# Antibody Fv design against a catechol 2,3-dioxygenase-like enzyme

The starting design was an antibody Fv set against a catechol 2,3-dioxygenase-like lactoylglutathione lyase family enzyme from Chitinibacteraceae. All structures and outcomes here came from computation, not from experiment.

Target sequence: MTWTFDHVSLNASGQQEIARFFGDVLGWQPGYRPDFGFDGQWLYNGEQAAVHLLARPGTTPHVTFAHLAFRTDEAAEAVIERVRDSGYRWQAGRHPDKPAAQIFVELPGGVVLELEAPLTTPTGSPNEPTK

Starting design: VH: QVQLVQSGAEVKKPGASVKVSCKASGYTFTDYYMHWVRQAPGQGLEWMGTIYPYDGKTNYAQKFQGRVSMTRDTSTSTVYMELSSLRYEDTAVYYCARREGLRGVPPTPSSNQVMEYWGQGTLVTVSS VL: QSVLTQPASVSGSPGQSITISCTGTSSDIGKYGYVSWYQQHPGKAPKLMIYEDFFQASGVSSRFSGSKSGNTASLTISGLQAEDEADYYCFSLLSKKSGVFGGGTKLTVL

The two are predicted to dock like this:
């Protein structure tokens, strides 16, 4: 099983000033972001959206940690089974742009991980849509 | 863990109004929509609408437009559902329900439709 | 108003599998949202079993599974047990801001 670091999510109020810091200091600019139904920005290191800003109320700049995210090519169904067996609180959701699950797990102490894994077809054909 | 505690049973006459409260305790009150669902005796579940506690915005089922009003009080973590011009067929158990989100995971339209935690229900009886 | 169509009742024997269907129009199931499934025992509030078409809620047995094809969602219960006897409701969005329950299915375990 191979896991790749995908992004860090940060809660941010006063997002424009926070995004400007990432742009000026790191060279990471806002770019494409799927419609999640809430406000935010994705900040790109090259082609990777390395930081996800999650909008919080207020105009005063304030940033806190939200969650870490990893991705794998292992089937989401297998990942979910192991997450369920862990006994930790968890929830899953469908990725808005691709046939993948976003699986969130709360670790002791309150740190949340996002695990992204592909939803596969029952026939085992990778990257083919489920019929 | 989230608990949803509703106000007690009510008996009302036709034409009156009823206001049911739903107090949330546990984690975050403002991050997820609160749904209201009713169930007439011997009948199925009927979705009435939602309120988003963060900004107070509401969405009502077409059947209840003009008769229902949902409000919230963020200082007490309480949502209210008021149904006016009561009829005999409004006799039902009224439930509040919502999802408990994980910290650092904002709701989406798909996650907001999930009714994970339910109040105990409030019986409203409309009779002469 | 739109109603998601469920069979009024289904039955099965202990240890068997049963499937409960939930059929709507493209605006009820296939267009605006995912399906969730709720179990209700007499006198109790509903309990979430399945969300977003097929994810099991936390603490729900893997005997409960969900699927969706076209305008039909399905709840499958394998290894049927006496405590599974209950009413089952599907729920889906009509729009980004409005939802509807199915009519409900009474499951009897014989």
């Amino acid at each position: 099983m191979t896991w790749t670091f995908d992004h860090v999510s940060l809660n941010a109020s006063g997002q424009q000033e926070i995004a400007r810091f990432f742009g000026d200091v790191l060279g990471w600019q806002p770019g494409y972001r799927p419609d999640f139904g809430f406000d935010g920005q994705w900040l790109y290191n090259g082609e990777q959206a390395a930081v996800h800003l999650l909008a919080r109320p207020g105009t005063t700049p304030h940033v806190t940690f939200a969650h870490l995210a990893f991705r794998t090519d292992e089937a989401a169904e297998a990942v979910i089974e192991r997450v369920r067996d862990s006994g930790y609180r968890w929830q899953a959701g469908r990725h808005p742009d691709k046939p993948a699950a976003q699986i969130f797990v709360e670790l002791p102490g309150g740190v949340v991980l996002e695990l992204e894994a592909p939803l596969t077809t029952p026939t085992g054909s990778p990257n083919e849509p489920t019929k | 863990q989230v608990q949803l505690v509703q106000s007690g049973a009510e008996v009302k006459k036709p034409g009156a109004s009823v206001k049911v409260s739903c107090k949330a305790s546990g984690y975050t009150f403002t991050d997820y929509y609160m749904h209201w669902v009713r169930q007439a005796p011997g009948q199925g579940l009927e979705w009435m609408g939602t309120i988003y506690p963060y900004d107070g915005k509401t969405n009502y089922a077409q059947k209840f437009q003009g008769r229902v009003s949902m409000t919230r009080d963020t200082s007490t973590s309480t949502v209210y559902m008021e149904l006016s011009s009561l009829r005999y067929e409004d006799t039902a158990v009224y439930y509040c329900a919502r999802r408990e989100g994980l910290r650092g995971v904002p709701p989406t339209p798909s996650s907001n439709q999930v009714m994970e935690y339910w109040g105990q229900g409030t019986l409203v009886t409309v009779s002469s | 108003q739109s109603v998601l169509t469920q069979p009024a009742s289904v039955s099965g024997s202990p240890g068997q599998s049963i499937t409960i269907s939930c059929t709507g129009t493209s605006s009820d199931i296939g267009k605006y949202g995912y399906v969730s499934w709720y179990q209700q025992h007499p006198g109790k509030a509903p309990k979430l079993m399945i969300y977003e078409d097929f994810f099991q809620a936390s603490g729900v047995s893997s005997r409960f599974s969900g699927s969706k094809s076209g305008n039909t969602a399905s709840l499958t219960i394998s290894g049927l047990q006496a405590e599974d006897e209950a009413d089952y409701y599907c729920f889906s969005l009509l729009s980004k801001k409005s939802g509807v329950f199915g009519g409900g299915t009474k499951l009897t375990v014989l």

Numbering is sequential along each chain and follows no antibody scheme. Binder residues are marked VH or VL, and all others belong to the target.

CDR-H3 lay across the target's strands and neighboring loops, with VH Leu102 against Arg89, Trp90 and Phe104, and VH Pro106 against Phe38 and Leu54. CDR-L2 covered the stretch from Ala92 to Arg94, where VL Asp53 formed a salt bridge with Arg94. VH Asp31 formed another with Arg56. Each round was compared with the parent, the best design up to that point.

## VH Arg99→Leu

VH Arg99→Leu sharply decreased predicted affinity. The arginine, in CDR-H3, had rested against Gln91. The leucine variant could not be placed on the target with confidence, so its contacts could not be interpreted.

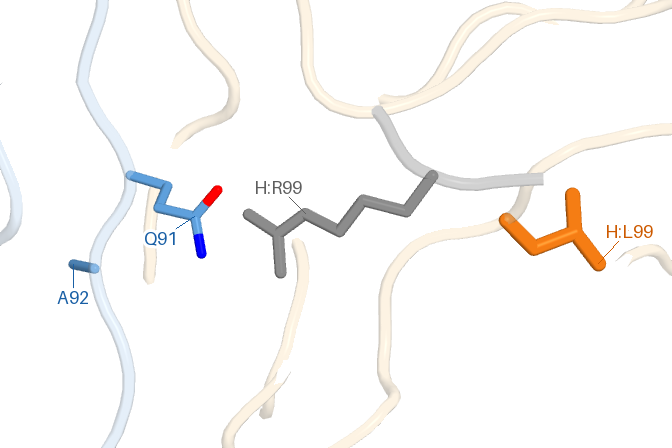
VH Arg99→Leu laid onto the parent's pose near Gln91 and Ala92, with the old side chain gray, the new one orange and target residues blue. Only one of the repeated predictions is pictured each time, with dashes for its possible hydrogen bonds; only those that persist from model to model count as bonds in the text.

## VH Arg99→Lys

With VH Arg99→Lys, predicted affinity was essentially unchanged, and the parent stayed. Lysine only grazed Gln91, so close packing there seemed dispensable. Since lysine was tolerated and leucine was not, a long, positively charged side chain may have been what mattered.

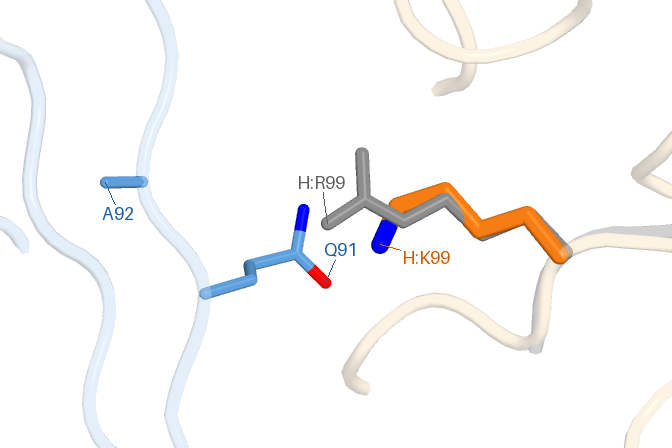
VH Arg99→Lys beside target Gln91 and Ala92.

## VH Val114→Leu

Predicted affinity increased with VH Val114→Leu, and this variant became the parent. Neither residue at this CDR-H3 position touched the target consistently, although VL Lys96 gained contact with Pro129. The longer side chain may have helped settle the loop, but the contacts gave no direct explanation.

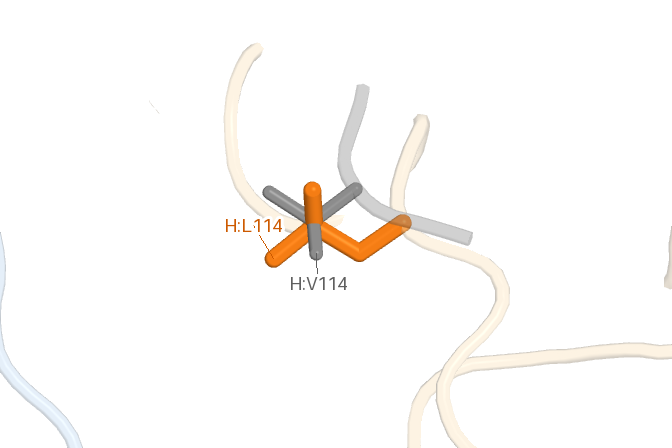
VH Val114→Leu, with no target residue close enough to draw.

## VH Tyr54→Ile + VH Pro106→Tyr + VH Thr108→Ala + VL Ser58→Asp

Combining VH Tyr54→Ile + VH Pro106→Tyr + VH Thr108→Ala + VL Ser58→Asp caused a large decrease in predicted affinity. VH Ile54, in CDR-H2, kept the contact with Pro57. VH Tyr106 still met Phe38 and Leu54 and added a hydrogen bond to Arg56. However, VH Ala108 only brushed Phe38, where threonine had packed, and VL Asp58 loosened the contact with Trp90.

The pose shifted, and VL Glu52 lost its backbone hydrogen bond to Arg94. No single mutation could be blamed, and none was kept.

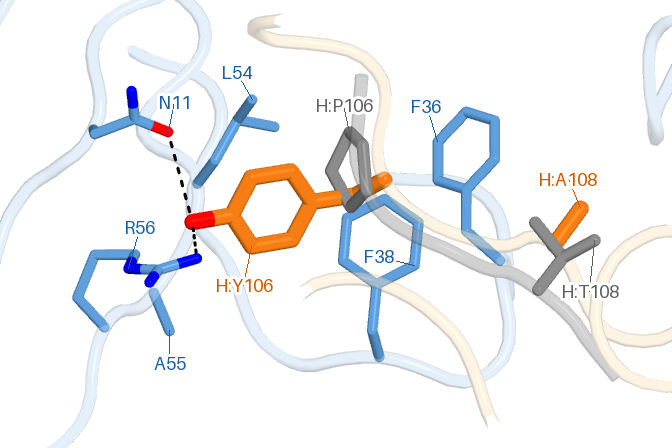
VH Pro106→Tyr + VH Thr108→Ala near target Phe36, Phe38, Leu54 and Arg56.

## VL Phe54→Tyr

VL Phe54→Tyr decreased predicted affinity and was dropped. In CDR-L2, phenylalanine had lain against both Arg94 and Leu119, whereas tyrosine kept only Leu119. The added hydroxyl probably suited this spot poorly, since leucine and the stem of an arginine offer a nonpolar surface.

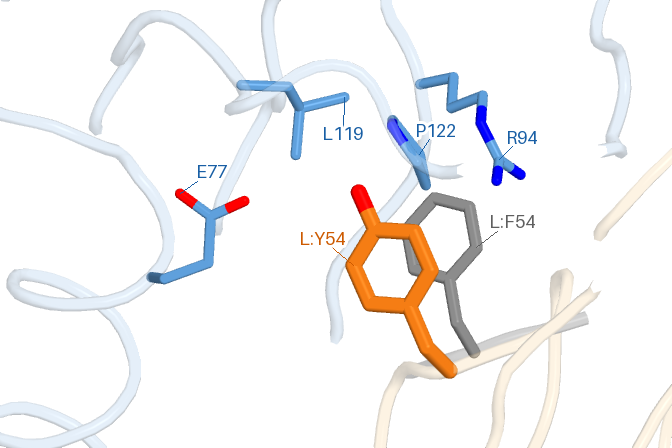
VL Phe54→Tyr near target Arg94 and Leu119.

## VL Tyr51→Leu

Predicted affinity decreased with the framework mutation VL Tyr51→Leu, leaving the parent in place. Tyrosine had pressed against Ala92 and hydrogen-bonded to its backbone. Leucine, shorter and without a hydroxyl, hardly reached it, and the neighboring VL Glu52 lost its backbone bond to Arg94. New contacts from CDR-H3 apparently did not make up for the weaker hold on this strand.

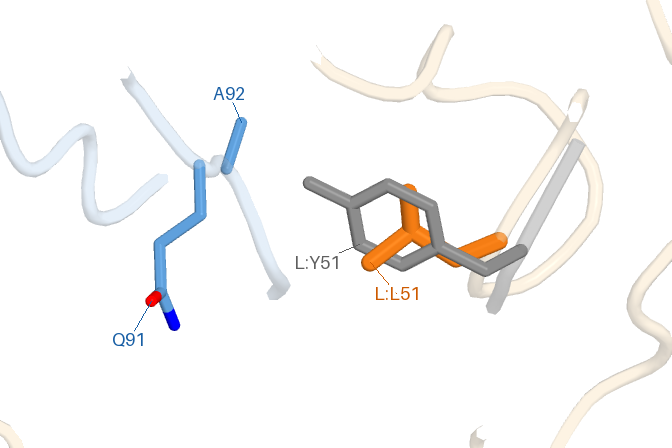
VL Tyr51→Leu beside target Gln91 and Ala92.

## VL Phe54→Arg

A steep decrease in predicted affinity followed VL Phe54→Arg, which was discarded. The arginine reached Thr123 and the backbone of Thr121, but it gave up phenylalanine's packing with Arg94 and Leu119 and brought a positive charge close to Arg94. Repulsion was a plausible cause, and it may also explain why VL Glu52 lost its bond to Arg94 and VL Phe55 its contact with Ala101.

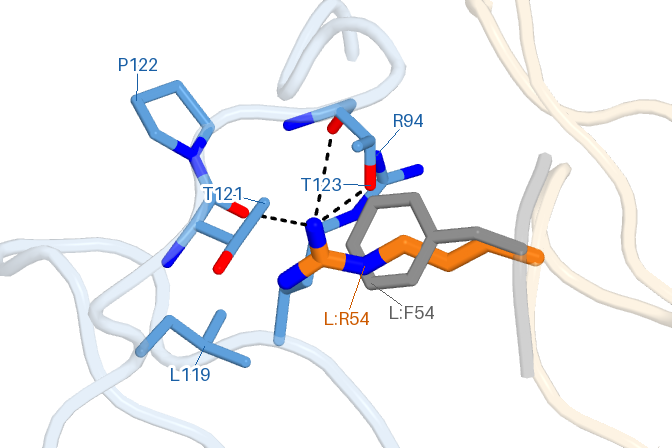
VL Phe54→Arg among target Arg94, Leu119, Thr121 and Thr123.

## VH Ser111→Ala + VH Gln113→Phe + VL Phe54→Leu + VL Gln56→Arg

Together, VH Ser111→Ala + VH Gln113→Phe + VL Phe54→Leu + VL Gln56→Arg increased predicted affinity, and all four passed into the new parent. VL Arg56 traded glutamine's hydrogen bond with Arg84 for a salt bridge with Glu81 on the same helix, despite sitting near Arg84's like charge. VL Leu54 stayed nonpolar but touched Arg94 and Leu119 more lightly. In CDR-H3, VH Ala111 just reached Gln91, and VH Phe113 lost glutamine's faint contact with Glu128.

The pose moved, bringing VH Pro106 against His67 and Phe104 and giving VH Glu100 a salt bridge with Arg89, while VH Arg99 and VH Leu102 left Gln91. The gain could not be assigned to any one mutation.

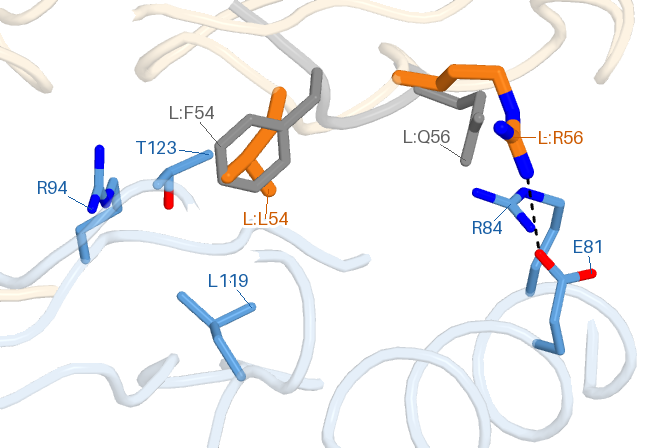
VL Phe54→Leu + VL Gln56→Arg near target Glu81, Arg84, Arg94 and Leu119.

## VH Gly104→Tyr + VH Pro106→Val + VL Tyr32→Phe + VL Leu54→Thr

The set VH Gly104→Tyr + VH Pro106→Val + VL Tyr32→Phe + VL Leu54→Thr greatly decreased predicted affinity and was not kept. In the parent, VH Gly104 made a backbone hydrogen bond to His67, VH Pro106 nestled among Phe38, His67 and Phe104, VL Tyr32 met Gly37, and VL Leu54 lightly touched Arg94 and Leu119. The variant had no reliable pose. Replacing both a glycine and a proline could have reshaped CDR-H3, but the cause was not isolated.

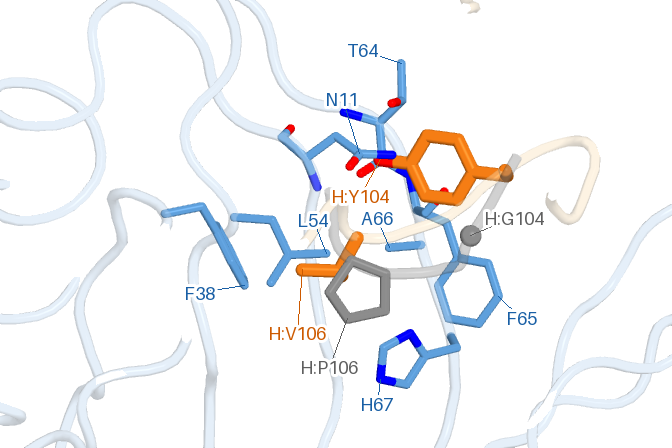
VH Gly104→Tyr + VH Pro106→Val laid onto the parent's pose near target Phe38, Leu54 and His67.

## VH Pro106→Leu

On its own, VH Pro106→Leu decreased predicted affinity by a wide margin, so proline stayed. Leucine kept Phe38 but lay toward Leu54 and Arg56, away from His67 and Phe104. The pose shifted, VH Pro107 and VH Thr108 came off Phe38, and the salt bridge from VH Glu100 to Arg89 broke. Proline's compact, rigid ring probably held the loop in shape, which fitted the losses in both combinations that replaced it.

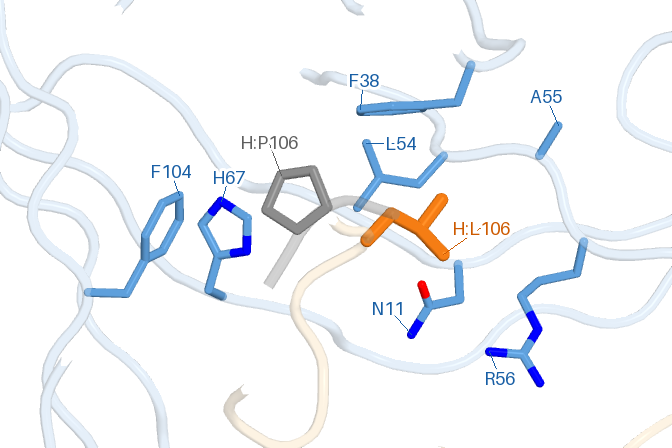
VH Pro106→Leu among target Phe38, Leu54, Arg56, His67 and Phe104.

## VH Tyr52→Asp

VH Tyr52→Asp left predicted affinity about level and was not carried forward. This CDR-H2 tyrosine had only skimmed Arg56 and Pro57. Aspartate made no lasting contact, even with the positive Arg56 nearby, suggesting that the position contributed little.

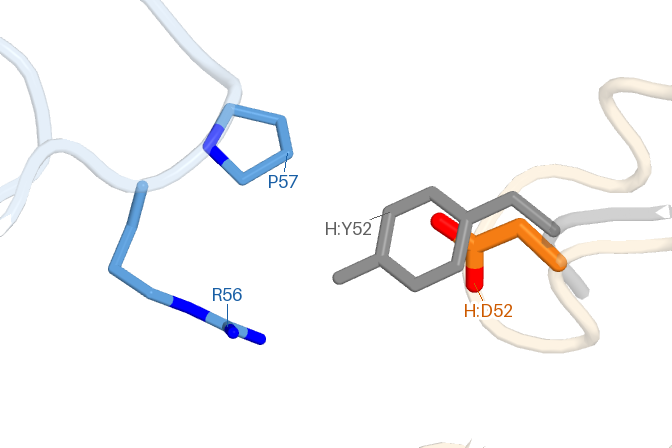
VH Tyr52→Asp near target Arg56 and Pro57.

## VL Phe55→Tyr

Predicted affinity decreased steeply with VL Phe55→Tyr, and the parent was retained. The CDR-L2 phenylalanine had fitted among Ile80, Ala92, Gly93, Arg94 and Ala101. Tyrosine gained a hydrogen bond to the Gly93 backbone but lost Ala101, and VL Glu52 lost its bond to the Arg94 backbone. This largely nonpolar pocket seemed unable to take a hydroxyl without disturbing its surroundings.

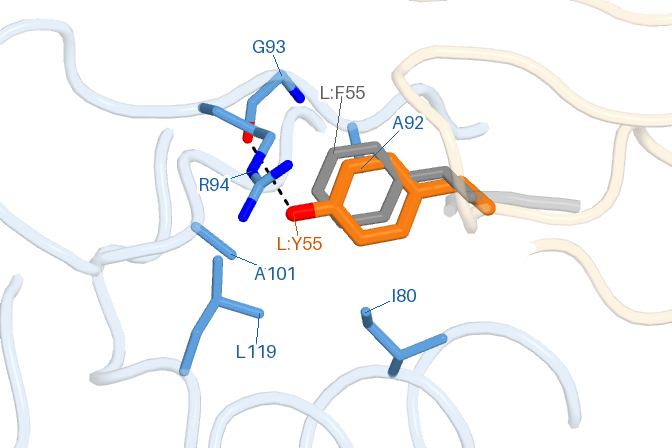
VL Phe55→Tyr among target Ile80, Ala92, Gly93, Arg94 and Ala101.

## VH Pro53→Tyr

VH Pro53→Tyr increased predicted affinity and gave the next parent. Neither side chain at this CDR-H2 position made a persistent contact with the target. VL Lys31, on the other chain, gained contact with Asp35, but the benefit was presumably indirect and remained unexplained.

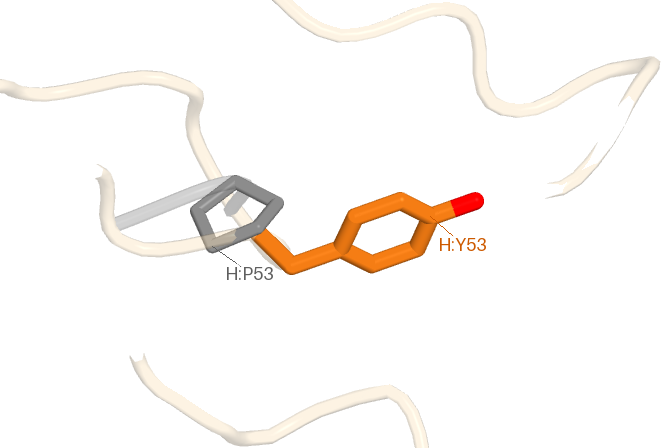
VH Pro53→Tyr, with no target residue near enough to show.

## VL Leu54→Glu

VL Leu54→Glu brought a decrease in predicted affinity and was set aside. In this parent, leucine sat against Arg94 and Leu119. Glutamate replaced that packing with a salt bridge to Arg94, while VL Arg56 lost its bridge to Glu81. With tyrosine and arginine also unfavorable here, nonpolar contact appeared more valuable than even a complementary charge.

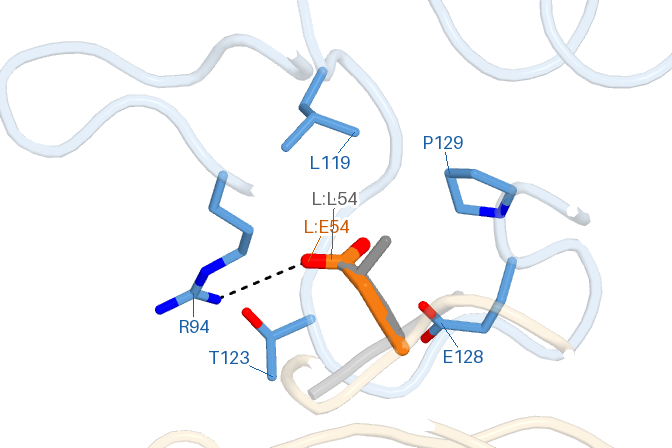
VL Leu54→Glu near target Arg94 and Leu119.

## VL Phe55→Tyr with VH Tyr53 present

Repeated on the newer parent, VL Phe55→Tyr decreased predicted affinity, though less severely than before. Tyrosine again bonded to the Gly93 backbone and lost Ala101, and VL Glu52 again let go of the Arg94 backbone. VL Leu54 also left Leu119, and VL Lys31 left Asp35. The recurring pattern supported a preference for phenylalanine, which was kept.

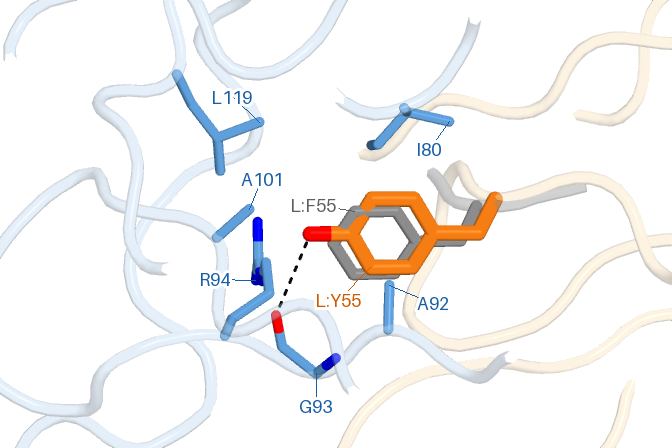
VL Phe55→Tyr near target Ile80, Gly93, Arg94, Ala101 and Leu119.

## The resulting design

The best design came from the VH Pro53→Tyr round and carried VH Pro53→Tyr + VH Ser111→Ala + VH Gln113→Phe + VH Val114→Leu + VL Phe54→Leu + VL Gln56→Arg. Its predicted affinity was far above that of the starting design, and its interface was modelled with confidence. In that model, VH Leu114 reached Gln91 and VL Lys31 formed a salt bridge with Asp35.

Final design: VH: QVQLVQSGAEVKKPGASVKVSCKASGYTFTDYYMHWVRQAPGQGLEWMGTIYYYDGKTNYAQKFQGRVSMTRDTSTSTVYMELSSLRYEDTAVYYCARREGLRGVPPTPSANFLMEYWGQGTLVTVSS VL: QSVLTQPASVSGSPGQSITISCTGTSSDIGKYGYVSWYQQHPGKAPKLMIYEDLFRASGVSSRFSGSKSGNTASLTISGLQAEDEADYYCFSLLSKKSGVFGGGTKLTVL

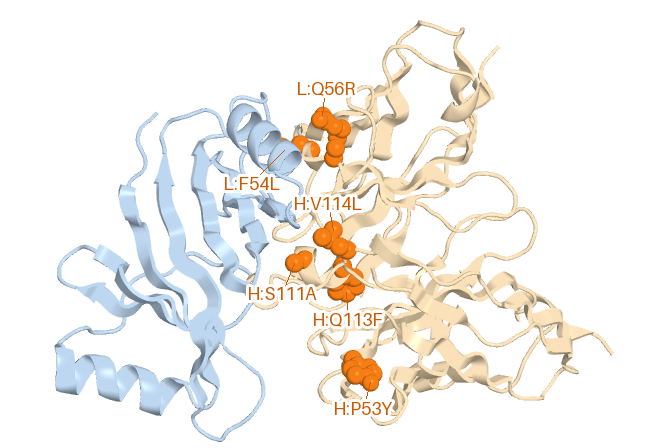
The whole final complex, with the target pale blue, the binder pale orange and side chains that differ from the start as orange spheres.

## What this target wants from a binder

Along the stretch from Ala92 to Arg94, the predictions favored VL Tyr51 for its backbone hydrogen bond, VL Phe55 for the pocket by Ile80 and Ala101, and nonpolar leucine or phenylalanine at VL 54. In CDR-H3, they favored proline at VH 106 against Phe38, His67 and Phe104, and arginine or lysine at VH 99. Leucine at VH 114 and tyrosine at VH 53 helped for less evident reasons.

The best model also paired VH Asp31 with Arg56, VH Glu100 with Arg89, VL Asp53 with Arg94 and VL Arg56 with Glu81, though none of these salt bridges was tested alone.

The predictions argued against a hydroxyl at VL 54 or VL 55, either charge at VL 54, leucine at VL 51 or VH 99, and replacing VH Pro106. At these positions, a new hydrogen bond or salt bridge did not appear to repay the loss of existing packing.